# Mutating a minibinder against an Actinomycetes 4Fe-4S reductase

Our target is a partial match to 1-hydroxy-2-methyl-2-(E)-butenyl 4-diphosphate reductase, a 4Fe-4S protein from Actinomycetes.

Target sequence: MTPRLLVCAPLRLEALALRAGPSRREVRRTGYGPVRSARRAARLAEEDVDAFAVAGFAGGLGRSVRSGDVIVASEVRGPHGAVRCPSARLLADEVGRGDLLVHCGPVISTGHVVSDTERAVLAASGALGVDMESLWLARAAAGRPLAVVRVVVDTADEPLAGMGTVRRGIRALCRLRELGPALDRWARAVCPEPPTATAGPGTEGNVGFGIAKEVPDGNPGP

Starting binder: DDDLLDSPAGREFIEAFAEQYGLDPDTPELFEALADYFAFRSHGAPPPPSPSPEAVLADFEDDD

Co-folded model of the target and the binder:
């Protein structure tokens, strides 16, 4: 059936965006910055969920990444290691079914706000985005499927300043809101479908991904 | 894009921010606080001074 997806979002407005629409995904506000993220990840690693996602804003790196673009992390790098996201292309394809511009590649998590000089150095490493939470939150997955997806809110050429700040921030929230359904589809694709229980009439047919077919004739159910 | 702030989704975020921090959603003060909030979230800019620093900082210092 539907996997239990836990979406971690650092800030209240980010979490609000990801809660939008009818869904069984759980959205947890996890707190700003690396210290709160690490503390929350230790608790979240114990949660009985099938898949984890980290979602929120990021700074864009490099010249091809613009405000409002989506970054799906192929890996998250940080000061003391990296976490790979092997299903990143799958999520990028799900997000890309809409009209969002999606980039798939490395994201860097830092313990501090980066300067413009630092942005240039980080961009030269090939990273597409920078944030302050993803590396620490990603460890809560503990081997379960993991997605890290960020909406770019600022770049070196498009800083958040002046009257354009509110418009770009609200646009980023609206784009973040669109990621909830894509994350639901991603979770269904990466999680094994549970054994078929009882087929009901209606639109929910038994169309799942990645499980062996069990079609018992005359199955009475549990 | 030009009507984003008046769209249903945009209004939802603006009104949620206003309610959370006790601000009037139809005033310049709310939009200044929102600008501060987004600038404070920025990954390349320092936090700005704010006429409502309590409203801006609450989301960044909350333990929940």

Every structure and binding effect here is computed and would need confirming by experiment.

## Glu12Ile and Asp62Ser

In the prediction, Glu12Ile and Asp62Ser render the binder no more or less sticky. Position 12 gives up a salt bridge to target Arg177, and position 62 a backbone hydrogen bond to target Arg36. Neither link seems essential here, and the starting design remains the current lead.

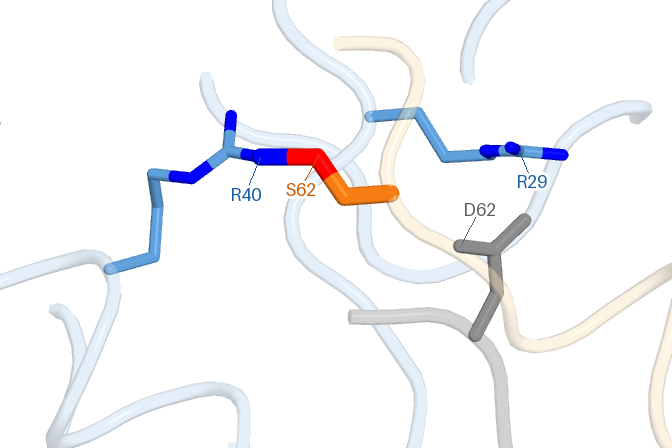
Asp62Ser near target Arg29 and Arg40, with the old side chain gray, the new one orange and target residues blue. Dashes in these pictures mark polar contacts in a single prediction; only those that persist from model to model count as bonds in the text.

## Leu5Phe, Gln20Tyr and Asp62Ile

As a result of these mutations, predicted affinity holds. In the binder's opening loop, Leu5 touches target Ile170, while the larger phenylalanine also reaches Met163, Val166 and Arg167. Binder Tyr20 adds target Leu13, and Ile62 loses the bond to target Arg36. The broader contact brings no net benefit, so we keep none of them.

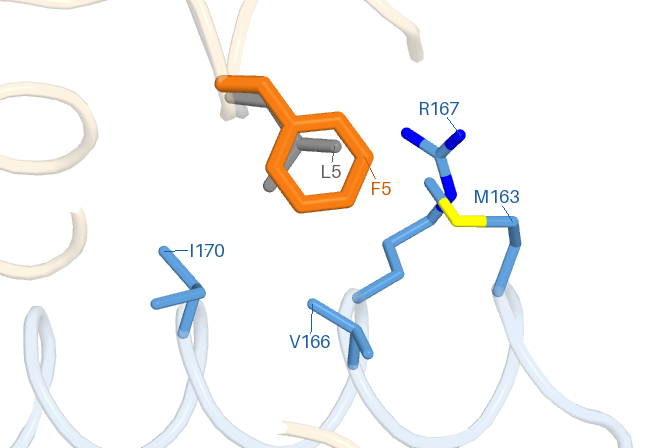
Leu5Phe with target Met163, Val166, Arg167 and Ile170.

## His43Lys and Asp64Trp

We try His43Lys with Asp64Trp, and modelled binding holds steady. At the end of the binder's second helix, lysine loses histidine's hydrogen bonds to target Gly59, Val114 and Asp154. The terminal tryptophan settles against target Arg28, Thr30 and Arg40, perhaps compensating. The current lead stands.

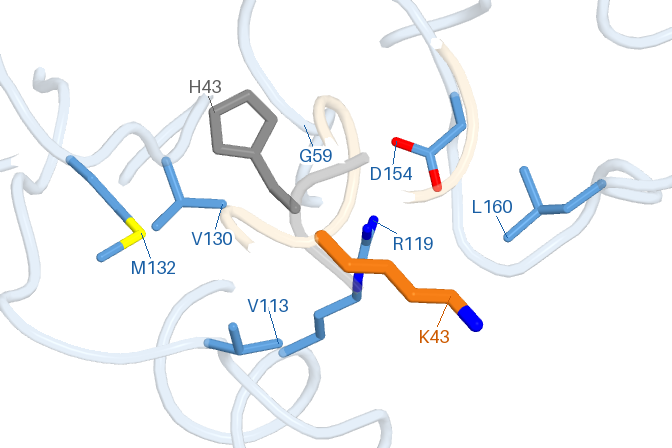
His43Lys with target Gly59, Val113, Asp154 and Leu160.

## Gln20Tyr, Phe40Trp and His43Asn

Following these mutations, we expect the target to be bound about as well as by the current lead, which stays. Binder Tyr20 hydrogen-bonds to target Arg12 and Arg29, while position 40 still only grazes target Tyr32. The histidine's bonds vanish again, suggesting they are dispensable.

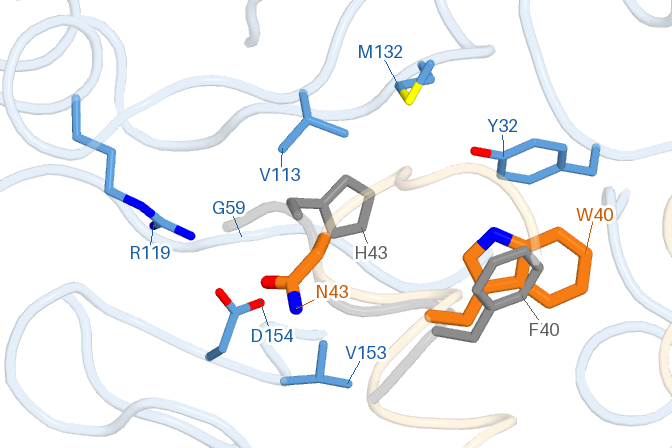
His43Asn and Phe40Trp with target Tyr32, Val113, Arg119 and Asp154.

## Leu5Tyr and Asp59Tyr

We evaluate Leu5Tyr with Asp59Tyr, and the computed call on binding is unfavorable. In the binder's third helix, Asp59 makes a salt bridge to target Arg29 and a hydrogen bond to target Arg12; tyrosine finds no lasting partner. Position 5 shifts from target Ile170 to Val166 and Arg167. Either change could be responsible, and both are dropped.

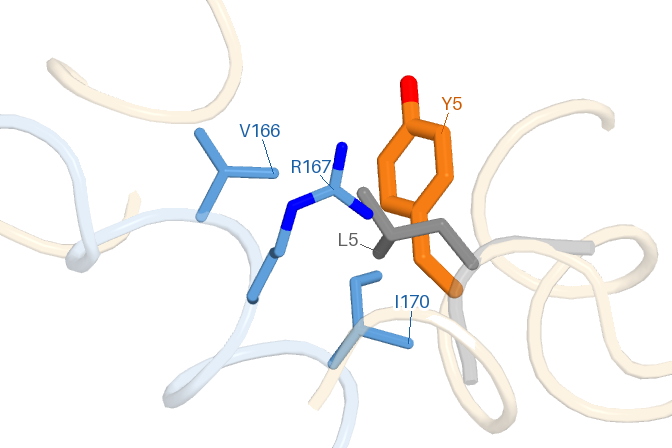
Leu5Tyr with target Val166, Arg167 and Ile170.

## Phe13Leu, Gln20Phe and Phe38Tyr

These mutations make predicted binding far weaker. The variant cannot be placed reliably, so we reason from the current lead, which we keep. Binder Phe38 sits among target Phe57, Val166, Gly169, Ile170 and Leu173, a greasy pocket where a hydroxyl would probably lack a partner. Binder Phe13 covers target Leu16, Ala17, Leu173 and Cys174, a patch leucine may underfill.

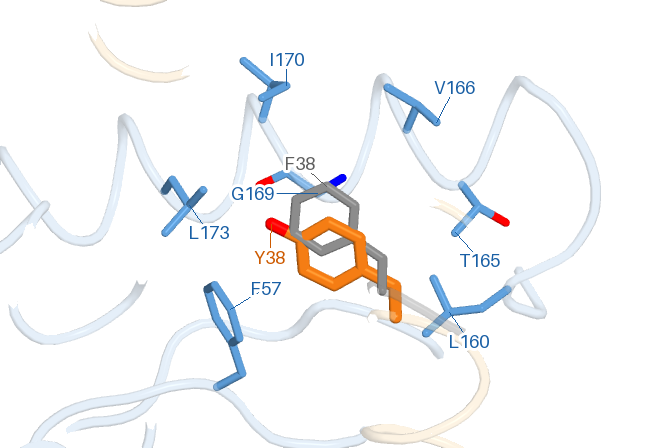
Phe38Tyr with target Phe57, Val166, Ile170 and Leu173.

## Asp1Glu, Gln20Tyr and Asp59Val

As modelled, this trio leaves the binder about as sticky as before, and it is not kept. Position 20 still rests on target Arg12, and binder Glu1 has no stable contact. Binder Val59 loses all of aspartate's interactions, so that loss alone may not explain the setback with Asp59Tyr.

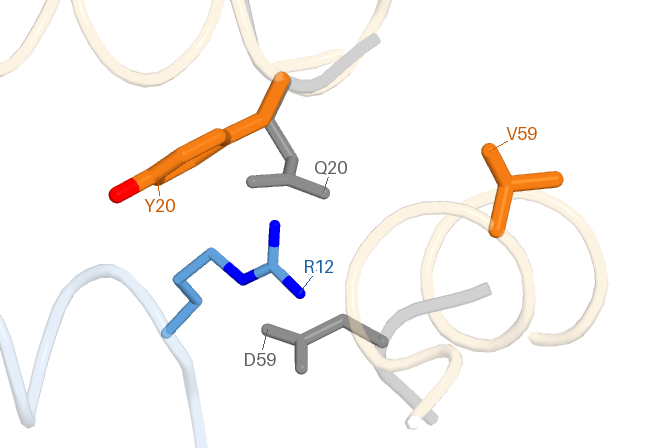
Asp59Val and Gln20Tyr with target Arg12.

## Ala9Glu and Ala39Phe

As a result of Ala9Glu and Ala39Phe, predicted affinity increases. In the binder's first helix, alanine merely touches target Arg177, whereas glutamate pairs with its positive charge and reaches target Cys174. In the second helix, phenylalanine covers target Leu160, which alanine hardly reaches. Both make chemical sense, though we cannot divide the credit. This variant becomes the current lead.

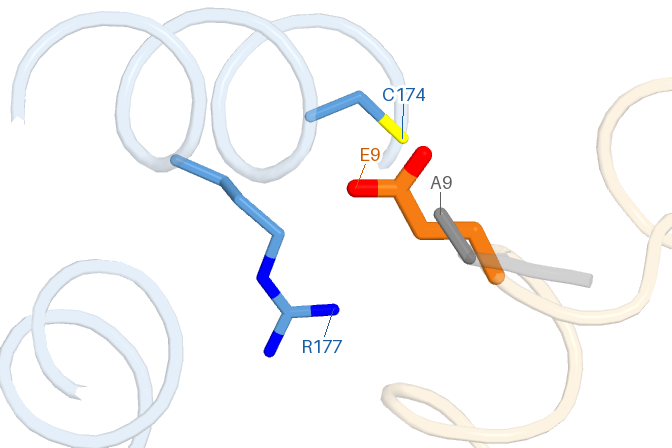
Ala9Glu with target Cys174 and Arg177.

## Ser50Thr, Phe60Tyr and Glu61Asp

We try these three, and computed binding holds steady. Position 50 stays off the interface, while positions 60 and 61 keep their hydrogen bonds to target Arg36 and Arg29. Those bonds use the binder's backbone, which may explain the tolerance. Nothing is carried forward.

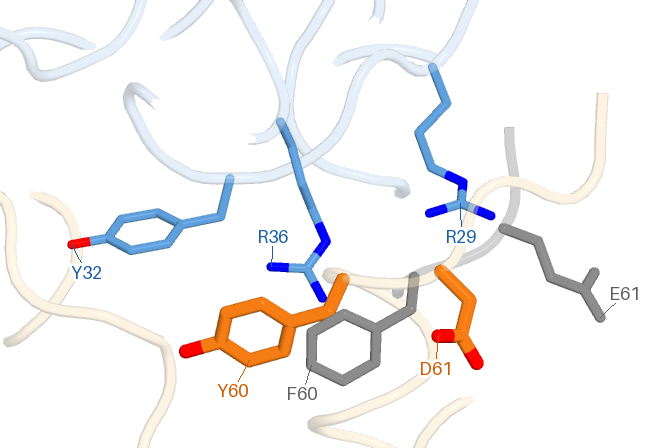
Phe60Tyr and Glu61Asp with target Arg29, Tyr32 and Arg36.

## Ala35Gly and Phe60Tyr

Following Ala35Gly and Phe60Tyr, the target is predicted to be bound as well as by the current lead, which stays. Removing the methyl at position 35 loosens contact with target Gly162, and binder Tyr60 again picks up target Tyr32. The effects may be small, or may cancel.

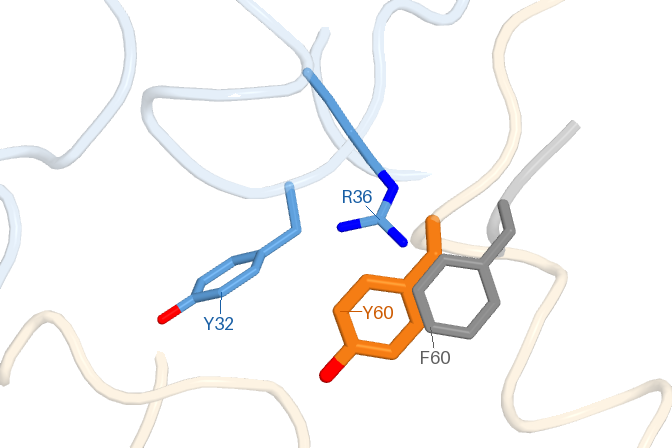
Phe60Tyr with target Tyr32 and Arg36.

## Ala16Gly and Asp59Ser

We evaluate Ala16Gly with Asp59Ser, and the predicted effect on binding is strongly unfavorable. Both original residues only brush the target in the current lead. Glycine may destabilize the binder's first helix, and the tail loses some contacts with target arginines, but the contacts hardly explain so large a drop. We discard the pair.

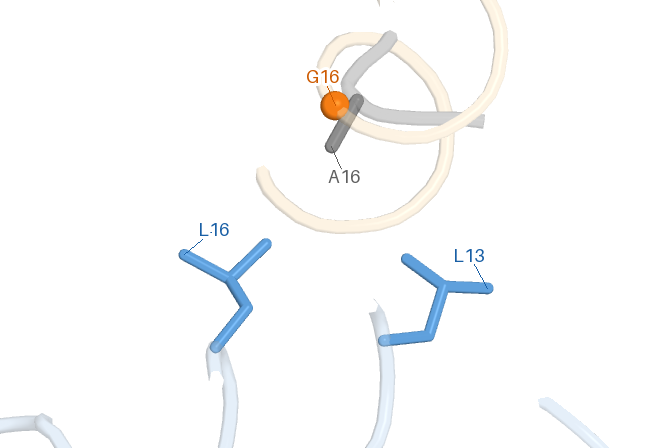
Ala16Gly with target Leu13 and Leu16.

## Ala16Gln, Tyr37Met and Asp62Gln

These mutations make modelled binding much weaker, and are dropped. Binder Gln16 reaches target Leu16 and binder Met37 retains target Leu13, but binder Phe38 loses target Ile170. Perhaps the ring at position 37 helps seat its neighbor. Position 62 also surrenders salt bridges to target Arg40 and Arg43, so the cause remains open.

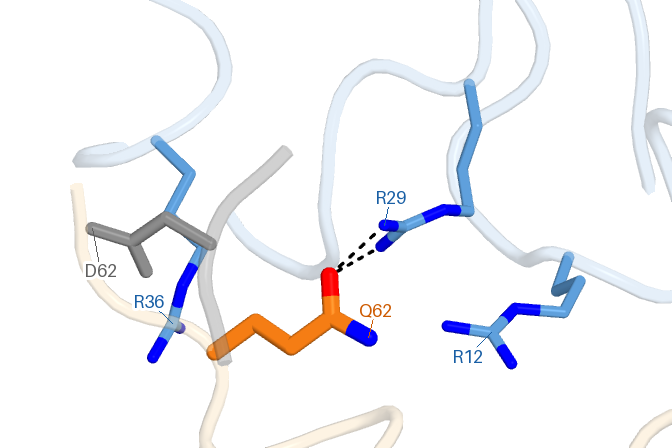
Asp62Gln with target Arg12, Arg29 and Arg36.

## Phe40Lys, Phe60Tyr and Asp62Ser

In the prediction, these mutations render the binder stickier, and all three enter the current lead. Yet none of the new residues holds a steady target contact, and positions 60 and 62 let go of target Arg36, Arg40 and Arg43. Lysine may suit an exposed position better than phenylalanine, but the contacts do not explain the gain.

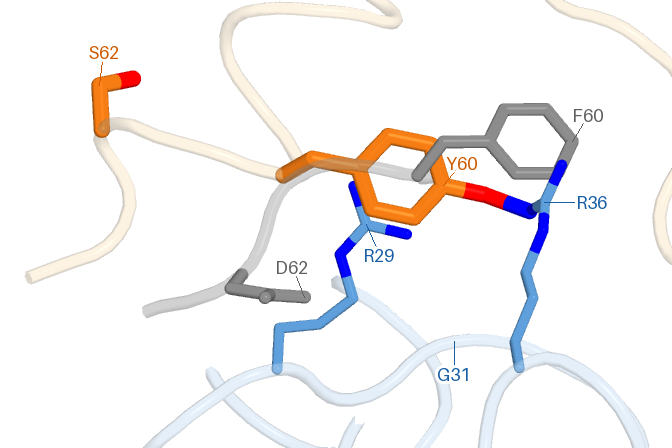
Asp62Ser and Phe60Tyr with target Arg29, Gly31 and Arg36.

## Gln20Arg, Asp36Leu and Glu61Asp

As a result of this trio, predicted affinity decreases sharply, so the current lead stays. Binder Arg20 puts a positive charge beside target Arg12, where neutral glutamine and tyrosine are tolerated, making repulsion a plausible cause. Binder Leu36 stays off the target, and binder Pro46 and Pro47 lose their hold on target Tyr32.

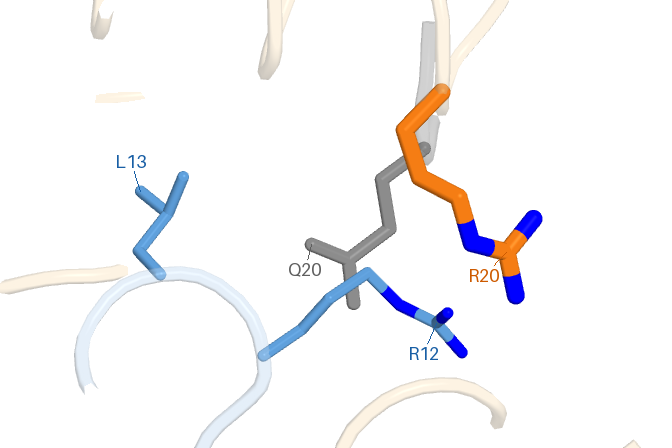
Gln20Arg with target Arg12 and Leu13.

## Glu9Tyr, Phe38Tyr and Pro46Phe

We try these mutations; modelled binding drops steeply, with no dependable placement, and we keep none. They remove a charge paired with target Arg177, replace a proline resting on target Tyr32, and add a hydroxyl at the greasy pocket. Phe38Tyr now appears in two collapses, which is suggestive, though neither isolates it.

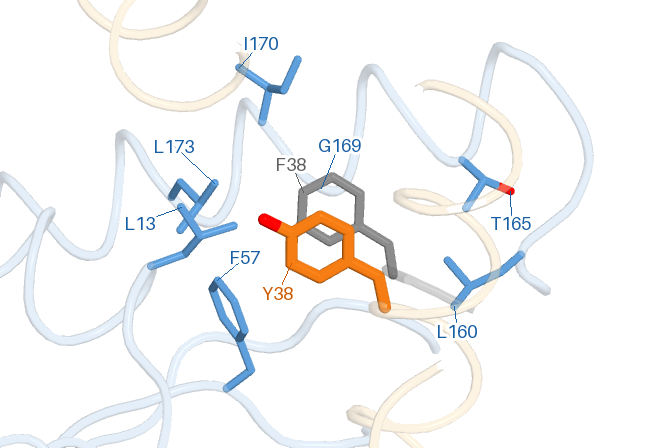
Phe38Tyr with target Phe57, Gly169, Ile170 and Leu173.

## Leu30Trp, Tyr37Lys and Tyr60Phe

Following these mutations, we expect the target to be bound far worse than by the current lead, which stands. No reliable complex emerges. Of the three original residues, only binder Tyr37 steadily touches the target, at Leu11 and Leu13. A charged lysine probably suits those leucines poorly.

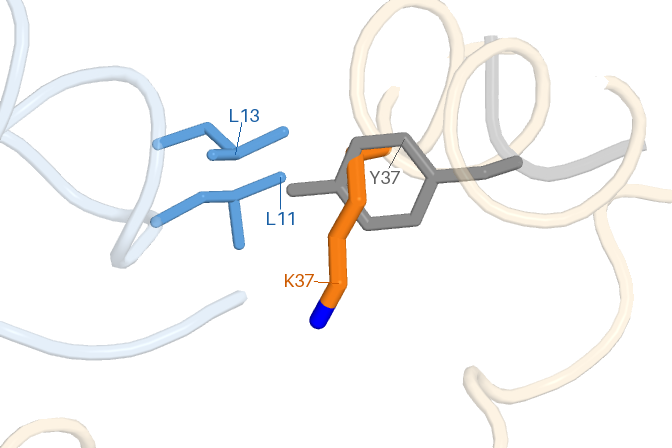
Tyr37Lys, overlaid on the earlier pose, with target Leu11 and Leu13.

## Glu12Asp, Pro46Ile and Tyr60Ala

We evaluate this variant, and the computed call on binding is strongly unfavorable, so we discard it. The shorter binder Asp12 loses target Arg177, although the Glu12Ile variant tolerates that loss. Binder Ile46 still touches target Tyr32, and binder Ala60 skims target Arg36. Losing proline's stiffness may matter, but the contacts give no clear answer.

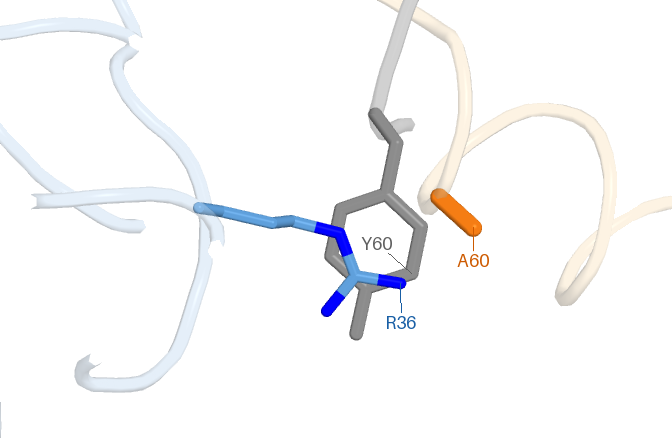
Tyr60Ala with target Arg36.

## Arg41Pro and Tyr60Phe

Arg41Pro and Tyr60Phe make predicted binding far weaker, and are not kept. Binder Arg41 forms salt bridges with target Glu14 and Glu133 and lies against target Leu11 and Phe57. Proline loses all of this and may distort the second helix. It is the likelier cause, since binder Phe60 gains contacts with target Leu11, Tyr32 and Arg36.

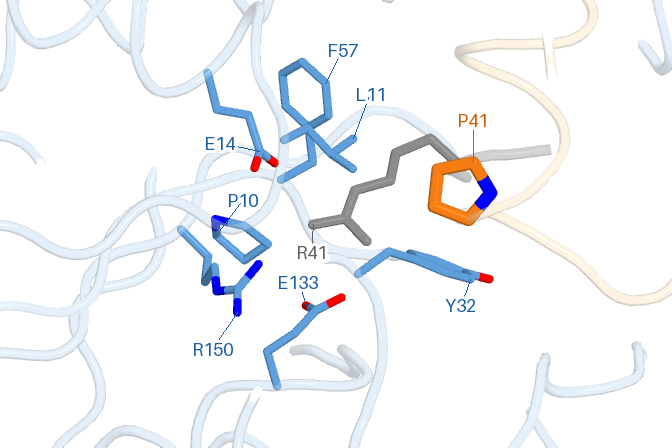
Arg41Pro with target Leu11, Glu14, Phe57 and Glu133.

## What this target wants from a binder

The best design carries Ala9Glu, Ala39Phe, Phe40Lys, Phe60Tyr and Asp62Ser, and is predicted to bind far better than the start.

Final binder: DDDLLDSPEGREFIEAFAEQYGLDPDTPELFEALADYFFKRSHGAPPPPSPSPEAVLADYESDD

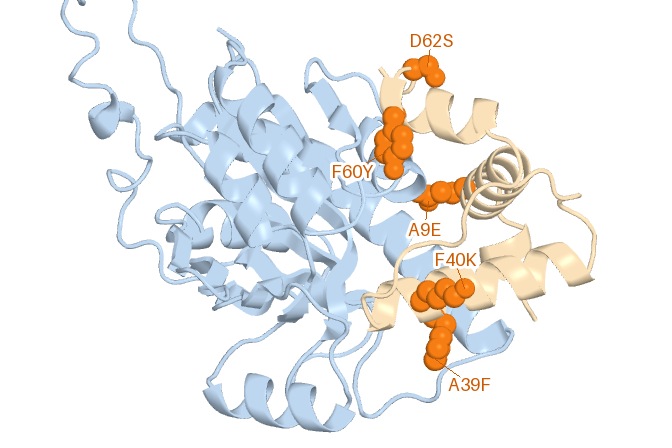
The final complex, with the target pale blue, the binder pale orange and the mutated side chains as orange spheres.

The predictions favor two binder helices that lay aromatic rings on hydrophobic patches: Phe13 by target Leu16 and Leu173, Tyr37 on target Leu11 and Leu13, Phe38 in the pocket at target Phe57, and Phe39 on target Leu160. They also favor matched charges, with binder Arg41 meeting target Glu14 and Glu133, and binder Glu9 and Glu12 meeting target Arg177. In the loop beyond, binder Pro46 and Pro47 cover target Tyr32, while contacts from binder His43 and the tail seem less important.

Because the mutations come in groups, the warnings are inferences. The predictions lean against a hydroxyl at binder position 38, losing the ring at 37, a positive charge at 20, glycine at 16 and proline at 41.